Fitting a helical minibinder to a DUF2251 protein

How can a helix grip a sheet that mixes oily aromatic rings with acidic side chains and small, flexible residues? That is the problem posed by this site on a DUF2251 domain-containing protein from an unclassified Hyphomicrobium. All structures and binding effects here come from calculation, with no experiment behind them.

Target sequence: MEKDIFESSVRSLGDLAGVFECDGDDGYFFLFDLKKASGTQGSGVIYVNSASADFGASDVSIKWSKSEDVVGLYIRGILWAAFDQQGRKFGGDYGTQIAPKIPNRVVDQFN

Starting binder, 81 residues: MEDPEELEEEIREAIKRMRRIVRIIVEEYVDSGFEGASRDAIKREVRELGDGEFNDMMVDFMVDQVLRALRRQRRRRRRRQ

Here is the predicted structure of the unmutated complex.
């Protein structure tokens, strides 16, 4: 099973990043504020998965909406986690939920 | 504005530092037989090892990581008994 995953996407202004990190035990989707000092950059975190998750690094992508107001974690083409520009959290809990708990208004921002 | 590769490497290093703190605390509790492993105690230890440099969200992330890791370690010990 794929153990370590690190994916990130910095938006075009360079001030915010979506980050997915999995250490082989637990996976998390972060929002980082890159204008802050290193130890204070984390501004949001969503628990995504346990070690039993059935995906690997090639299944994961991080996308910003067209307006770059929302950042999302896609697993096998499905939006599983997201942050809006206010730092509100959506989704997570991959593998324990049948489908992501993300409002259509958030999903629709990606198209 | 900095190079995106440098920004991403800084993020990676920050996460590595946090994971290192988590590992130290988990090892201490495993070695002690899980004595005193409460959320409040773990939070105090995270703040001590972080030397006050992490915000509340990052502290809470590390606390949650410690708690999840300790649950896994308790399951391993129980299966061996």

The binder meets the target with helix 1, helix 3 and the loop before helix 3. Each mutant is built on the baseline, the best design so far, and compared with it. Substitutions are always in the binder, and the residues they touch are the target's.

1. What do I15L, F61E and R68L do together? I15 rests on the target's F6, E21, F30 and F32, F61 lies on Y28 and F30, and R68 hydrogen-bonds to Y28 and touches Y47. Computed binding goes down. L15 loses F6, L68 keeps only Y47, and E61 trades both rings for V45 and a salt bridge to K89. Lost aromatic packing is a plausible cause, though the three effects cannot be separated.

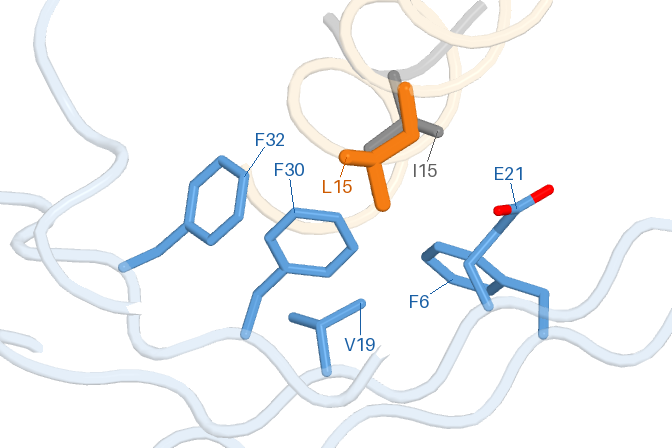
I15L beside target F6, V19, E21, F30 and F32, with the old side chain gray, the new one orange and target residues blue. Only one of the repeated predictions is pictured each time, with dashes for its possible hydrogen bonds; only those that persist from model to model count as bonds in the text.

2. How does a mutant with I11L, E53A and Q65Y fare? I11 sits among the target's F6, V19, F32 and L34, E53 grazes G39 and T40, and Q65 leans on Y28. The prediction is about level, so the baseline stays. L11 loses F6 and V19, while A53 makes a backbone hydrogen bond with T40 and Y65 bonds to D23. Gains and losses may cancel.

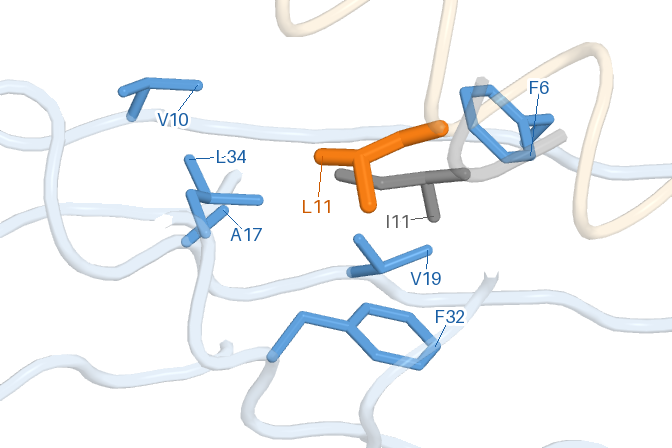
I11L with target F6, V19, F32 and L34.

3. Does M1I matter, when the binder's first residue has no lasting hold on the target? Computed binding hardly moves. Isoleucine makes no steady contact either, and it is not kept.

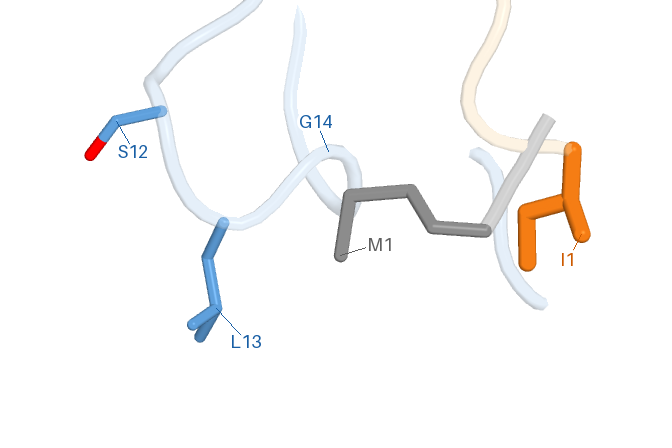
M1I with target S12, L13 and G14.

4. What follows from M57V, where methionine lies along the target's S43, G44 and V45? Computed binding goes up sharply, and this mutant becomes the baseline. V57 covers G42, S43 and G44, the binder's F61 now reaches V45, and D64 takes over from R68 in hydrogen-bonding to Y28. Glycines leave the target's backbone exposed, so a compact side chain may let helix 3 settle more snugly here.

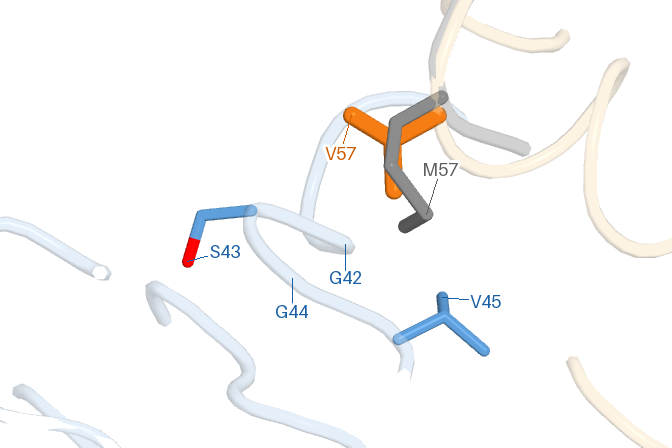
M57V with target G42, S43, G44 and V45.

5. Can F61M stand in for the ring that lies on the target's Y28, F30 and V45? The mutant comes out far behind in the prediction. M61 touches the same three residues, so the list of partners does not explain the drop. A flat, rigid ring probably fits this aromatic patch better than a flexible chain does.

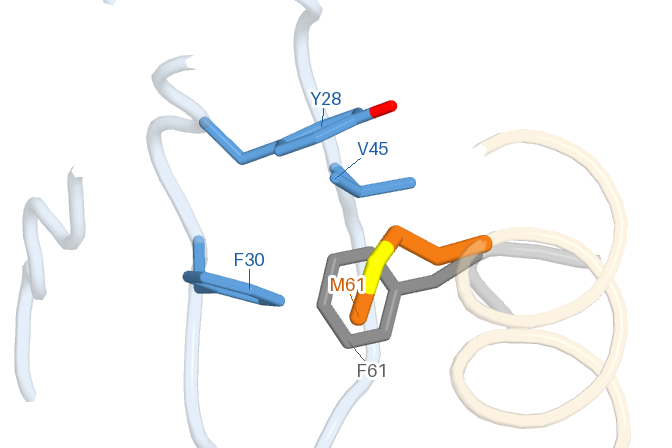
F61M with target Y28, F30 and V45.

6. What is the effect of E45L, on helix 2, where the glutamate has no regular target partner? Computed binding is essentially unchanged, and the baseline stands. Leucine also lies away from the target, with nothing there to pack against.

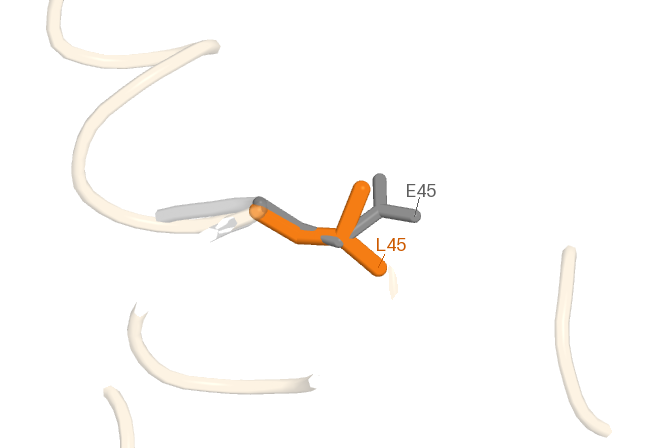
E45L, with no target residue near enough to draw.

7. Where do E8K, R12A and V57H leave the design? E8 hydrogen-bonds to the target's S8 and touches V10, R12 rests on F6, and V57 spans G42 to G44. They leave it behind in the prediction. K8 touches only S8, A12 still reaches F6, and H57 keeps only S43. Histidine may be too bulky for that flat stretch, but it is not tested alone.

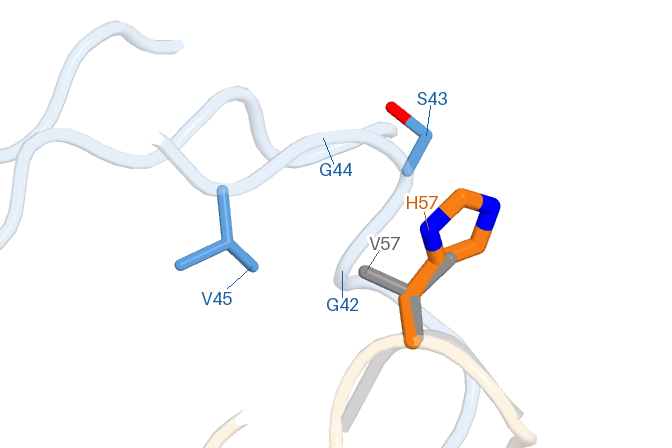
V57H with target G42, S43, G44 and V45.

8. What happens when R17D reverses the charge of a residue that hydrogen-bonds to the target's S38? The prediction shows no real difference, and the substitution is set aside. D17 has no steady contact, which suggests that this exposed bond is worth little.

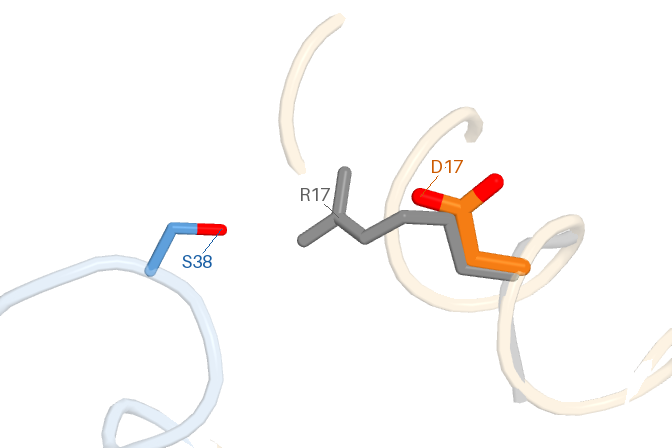
R17D with target S38.

9. How does Q65H compare with the glutamine that leans on the target's Y28? Computed binding holds about steady, as does the baseline. H65 hydrogen-bonds to D23 and Y28 and packs against D26 and Y28, while the binder's D64 yields its Y28 bond to R68. New polar contacts may only repay the cost of displacing water.

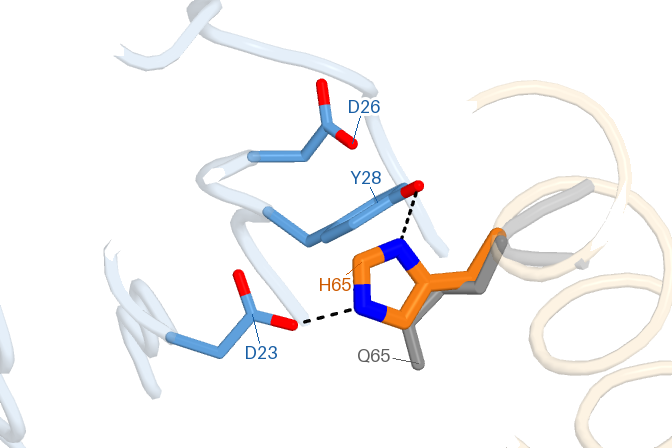
Q65H with target D23, D26 and Y28.

10. Does E9L, at a helix 1 position with no settled target contact, shift anything? It roughly ties with the baseline in the prediction and is not adopted. Leucine finds no partner either.

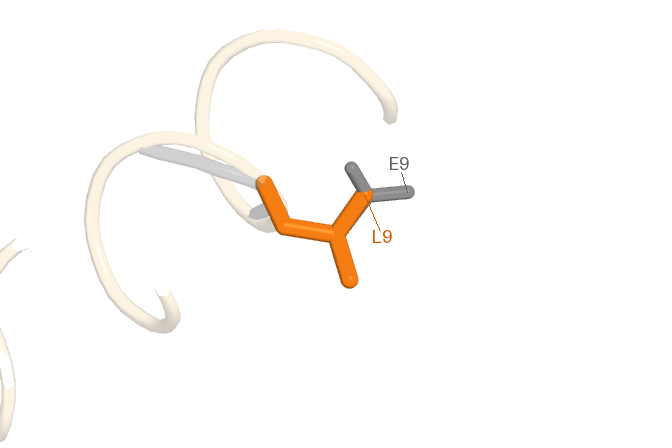
E9L, with no target residue close enough to show.

11. What comes of combining L7G, E8F and V57I? L7 touches the target's L34, E8 meets S8 and V10, and V57 covers G42 to G44. Computed binding goes down steeply. G7 loses its contact, F8 keeps both partners without the hydrogen bond, and I57 touches only S43. The binder's R72 also lets go of D25. Glycine may loosen helix 1 and isoleucine may crowd the sheet, but neither is isolated.

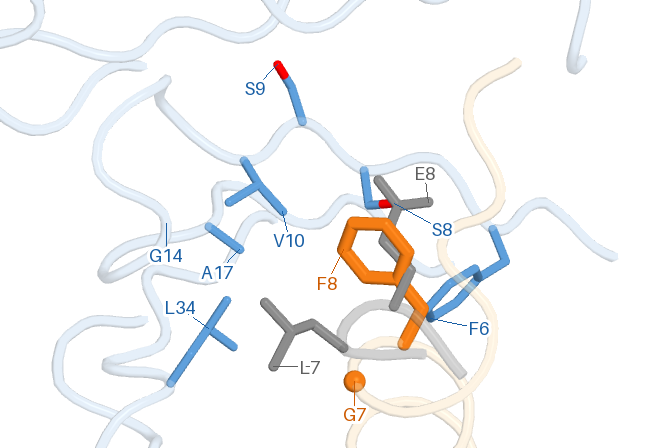
E8F and L7G with target F6, S8, V10 and L34.

12. What about E9L together with A14V and F61Y? E9 has no steady partner, A14 just brushes the target's S38, and F61 lies on Y28, F30 and V45. This mutant comes out ahead in the prediction, and all three substitutions enter the baseline. V14 packs against F32 and S38, and Y61 keeps the ring's contacts while hydrogen-bonding to E21. Since L9 still touches nothing and is neutral alone, the gain probably comes from V14, Y61 or both.

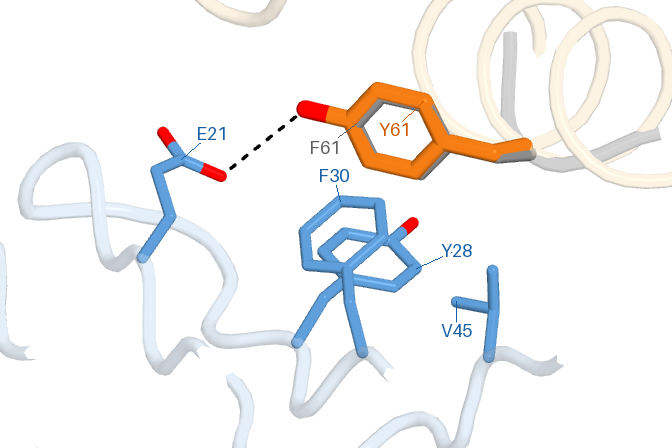
F61Y with target E21, Y28, F30 and V45.

13. How do R17P, Y61H and R68Q play out? R17 now only skims the target's S38, Y61 bonds to E21 from the aromatic patch, and R68 touches D26 and hydrogen-bonds to Y28 and Y47. Computed binding goes down, so none is kept. H61 stays on the patch but loses E21, Q68 scarcely reaches its neighbors, and P17 has no steady contact. Proline also tends to disrupt a helix, so any of the three could contribute.

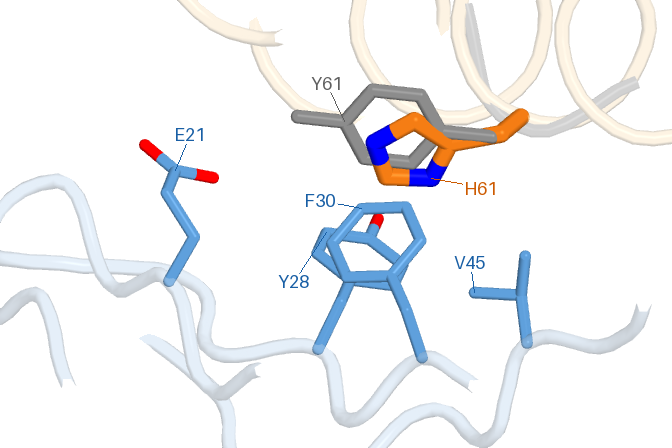
Y61H with target E21, Y28, F30 and V45.

14. What results from E8K, M58F and Q65H? E8 by now only grazes the target's F6 and S8 to V10, M58 touches F32, G39 and G42, and Q65 leans on Y28. Computed binding goes up, and the trio is carried forward. F58 adds F30 and Q41 to methionine's partners, K8 packs on S8 and V10, and H65 meets Y28 through packing and a backbone hydrogen bond. A ring filling space beside two target phenylalanines is an attractive explanation, especially as Q65H alone is neutral on an earlier baseline, but M58F is never tried by itself.

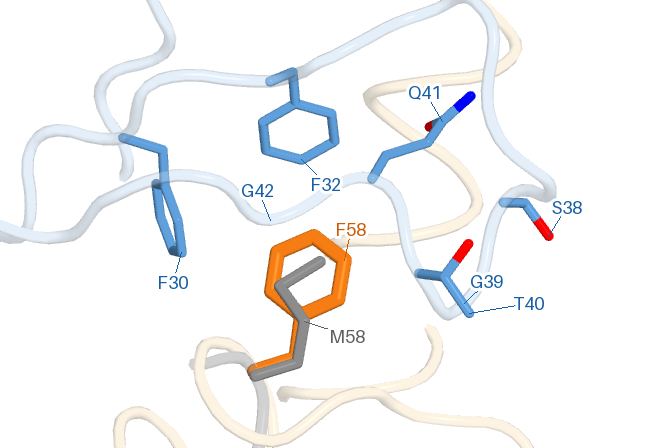
M58F with target F30, F32, G39, Q41 and G42.

15. How does the design respond to P4E, F54A and R68M? P4 is at the fringe of the target's V10, F54 rests on G39, and R68 lies against D26 and Y47. It comes out behind in the prediction, leaving the baseline in place. E4 gains contact with V10, but A54 and M68 nearly lose touch with the target. Those losses likely outweigh the gain, and methionine offers no charge to complement D26.

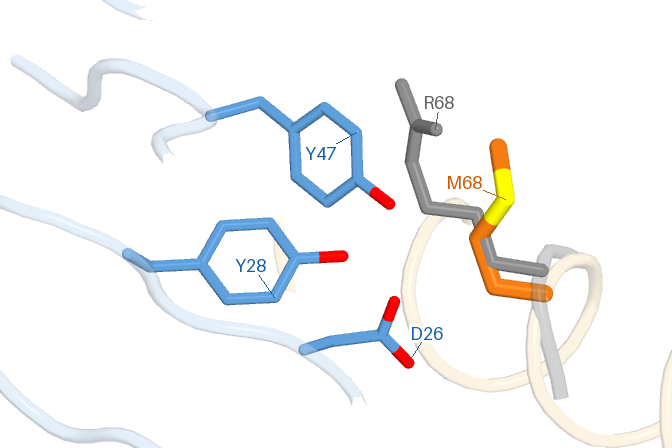
R68M with target D26, Y28 and Y47.

16. What do F54T, D64E and R72N bring? F54 covers the target's G39, D64 hydrogen-bonds to Y28, and R72 forms salt bridges with D25 and D26. Computed binding goes down. All three new side chains make only glancing contact, and the binder's H65 loses its bond to Y28. Asparagine lacks the reach and charge to pair with the acidic loop, though its share of the drop is unknown.

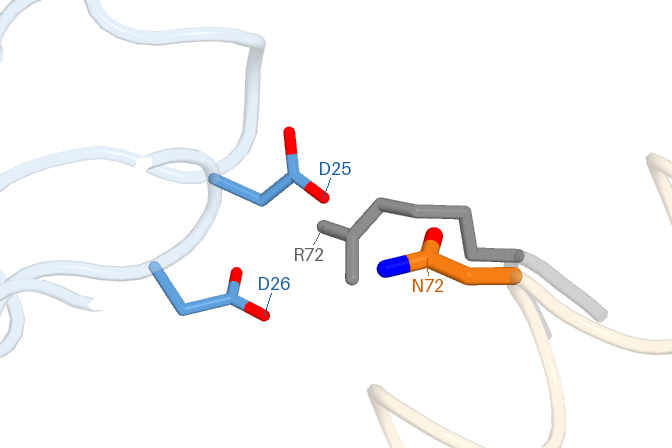
R72N with target D25 and D26.

The best design overall is mutant 14, which carries E8K, E9L, A14V, M57V, M58F, F61Y and Q65H. It comes out far ahead of the start in the prediction, with a confidently modelled interface.

Final binder: MEDPEELKLEIREVIKRMRRIVRIIVEEYVDSGFEGASRDAIKREVRELGDGEFNDVFVDYMVDHVLRALRRQRRRRRRRQ

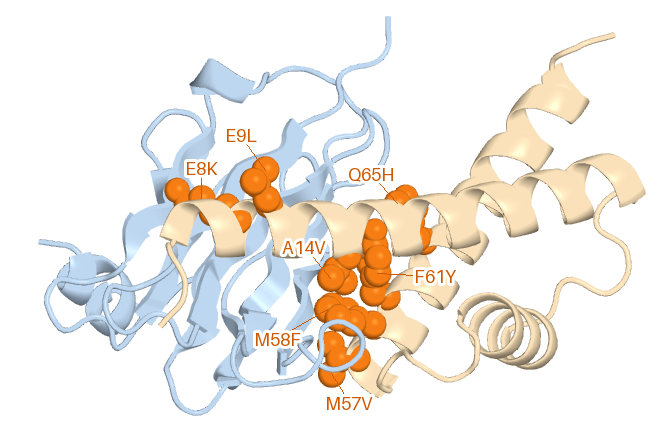
The whole final complex, with the target pale blue, the binder pale orange and side chains that differ from the start as orange spheres.

What, then, does this target want? The predictions most clearly favor a compact valine at binder position 57, against the target's G42 to G44, and an aromatic ring at 61, on Y28, F30 and V45, where tyrosine can also reach E21. With less direct evidence, they favor nonpolar L7, I11, V14, I15 and F58 on the binder, covering the target's F6, V19, F30, F32 and L34.

Around that core, the favored design holds the target's G39 to G42 loop with F54 and N55, bonds to Y28 with D64 and H65, and offers R19, R68 and R72 to the acidic rim. The predictions argue against methionine at 57 or 61 and, more tentatively, against other larger residues at 57, glycine at 7, a small residue at 54, and uncharged replacements at 68 or 72. Adding hydrophobic side chains away from the target brings no predicted benefit.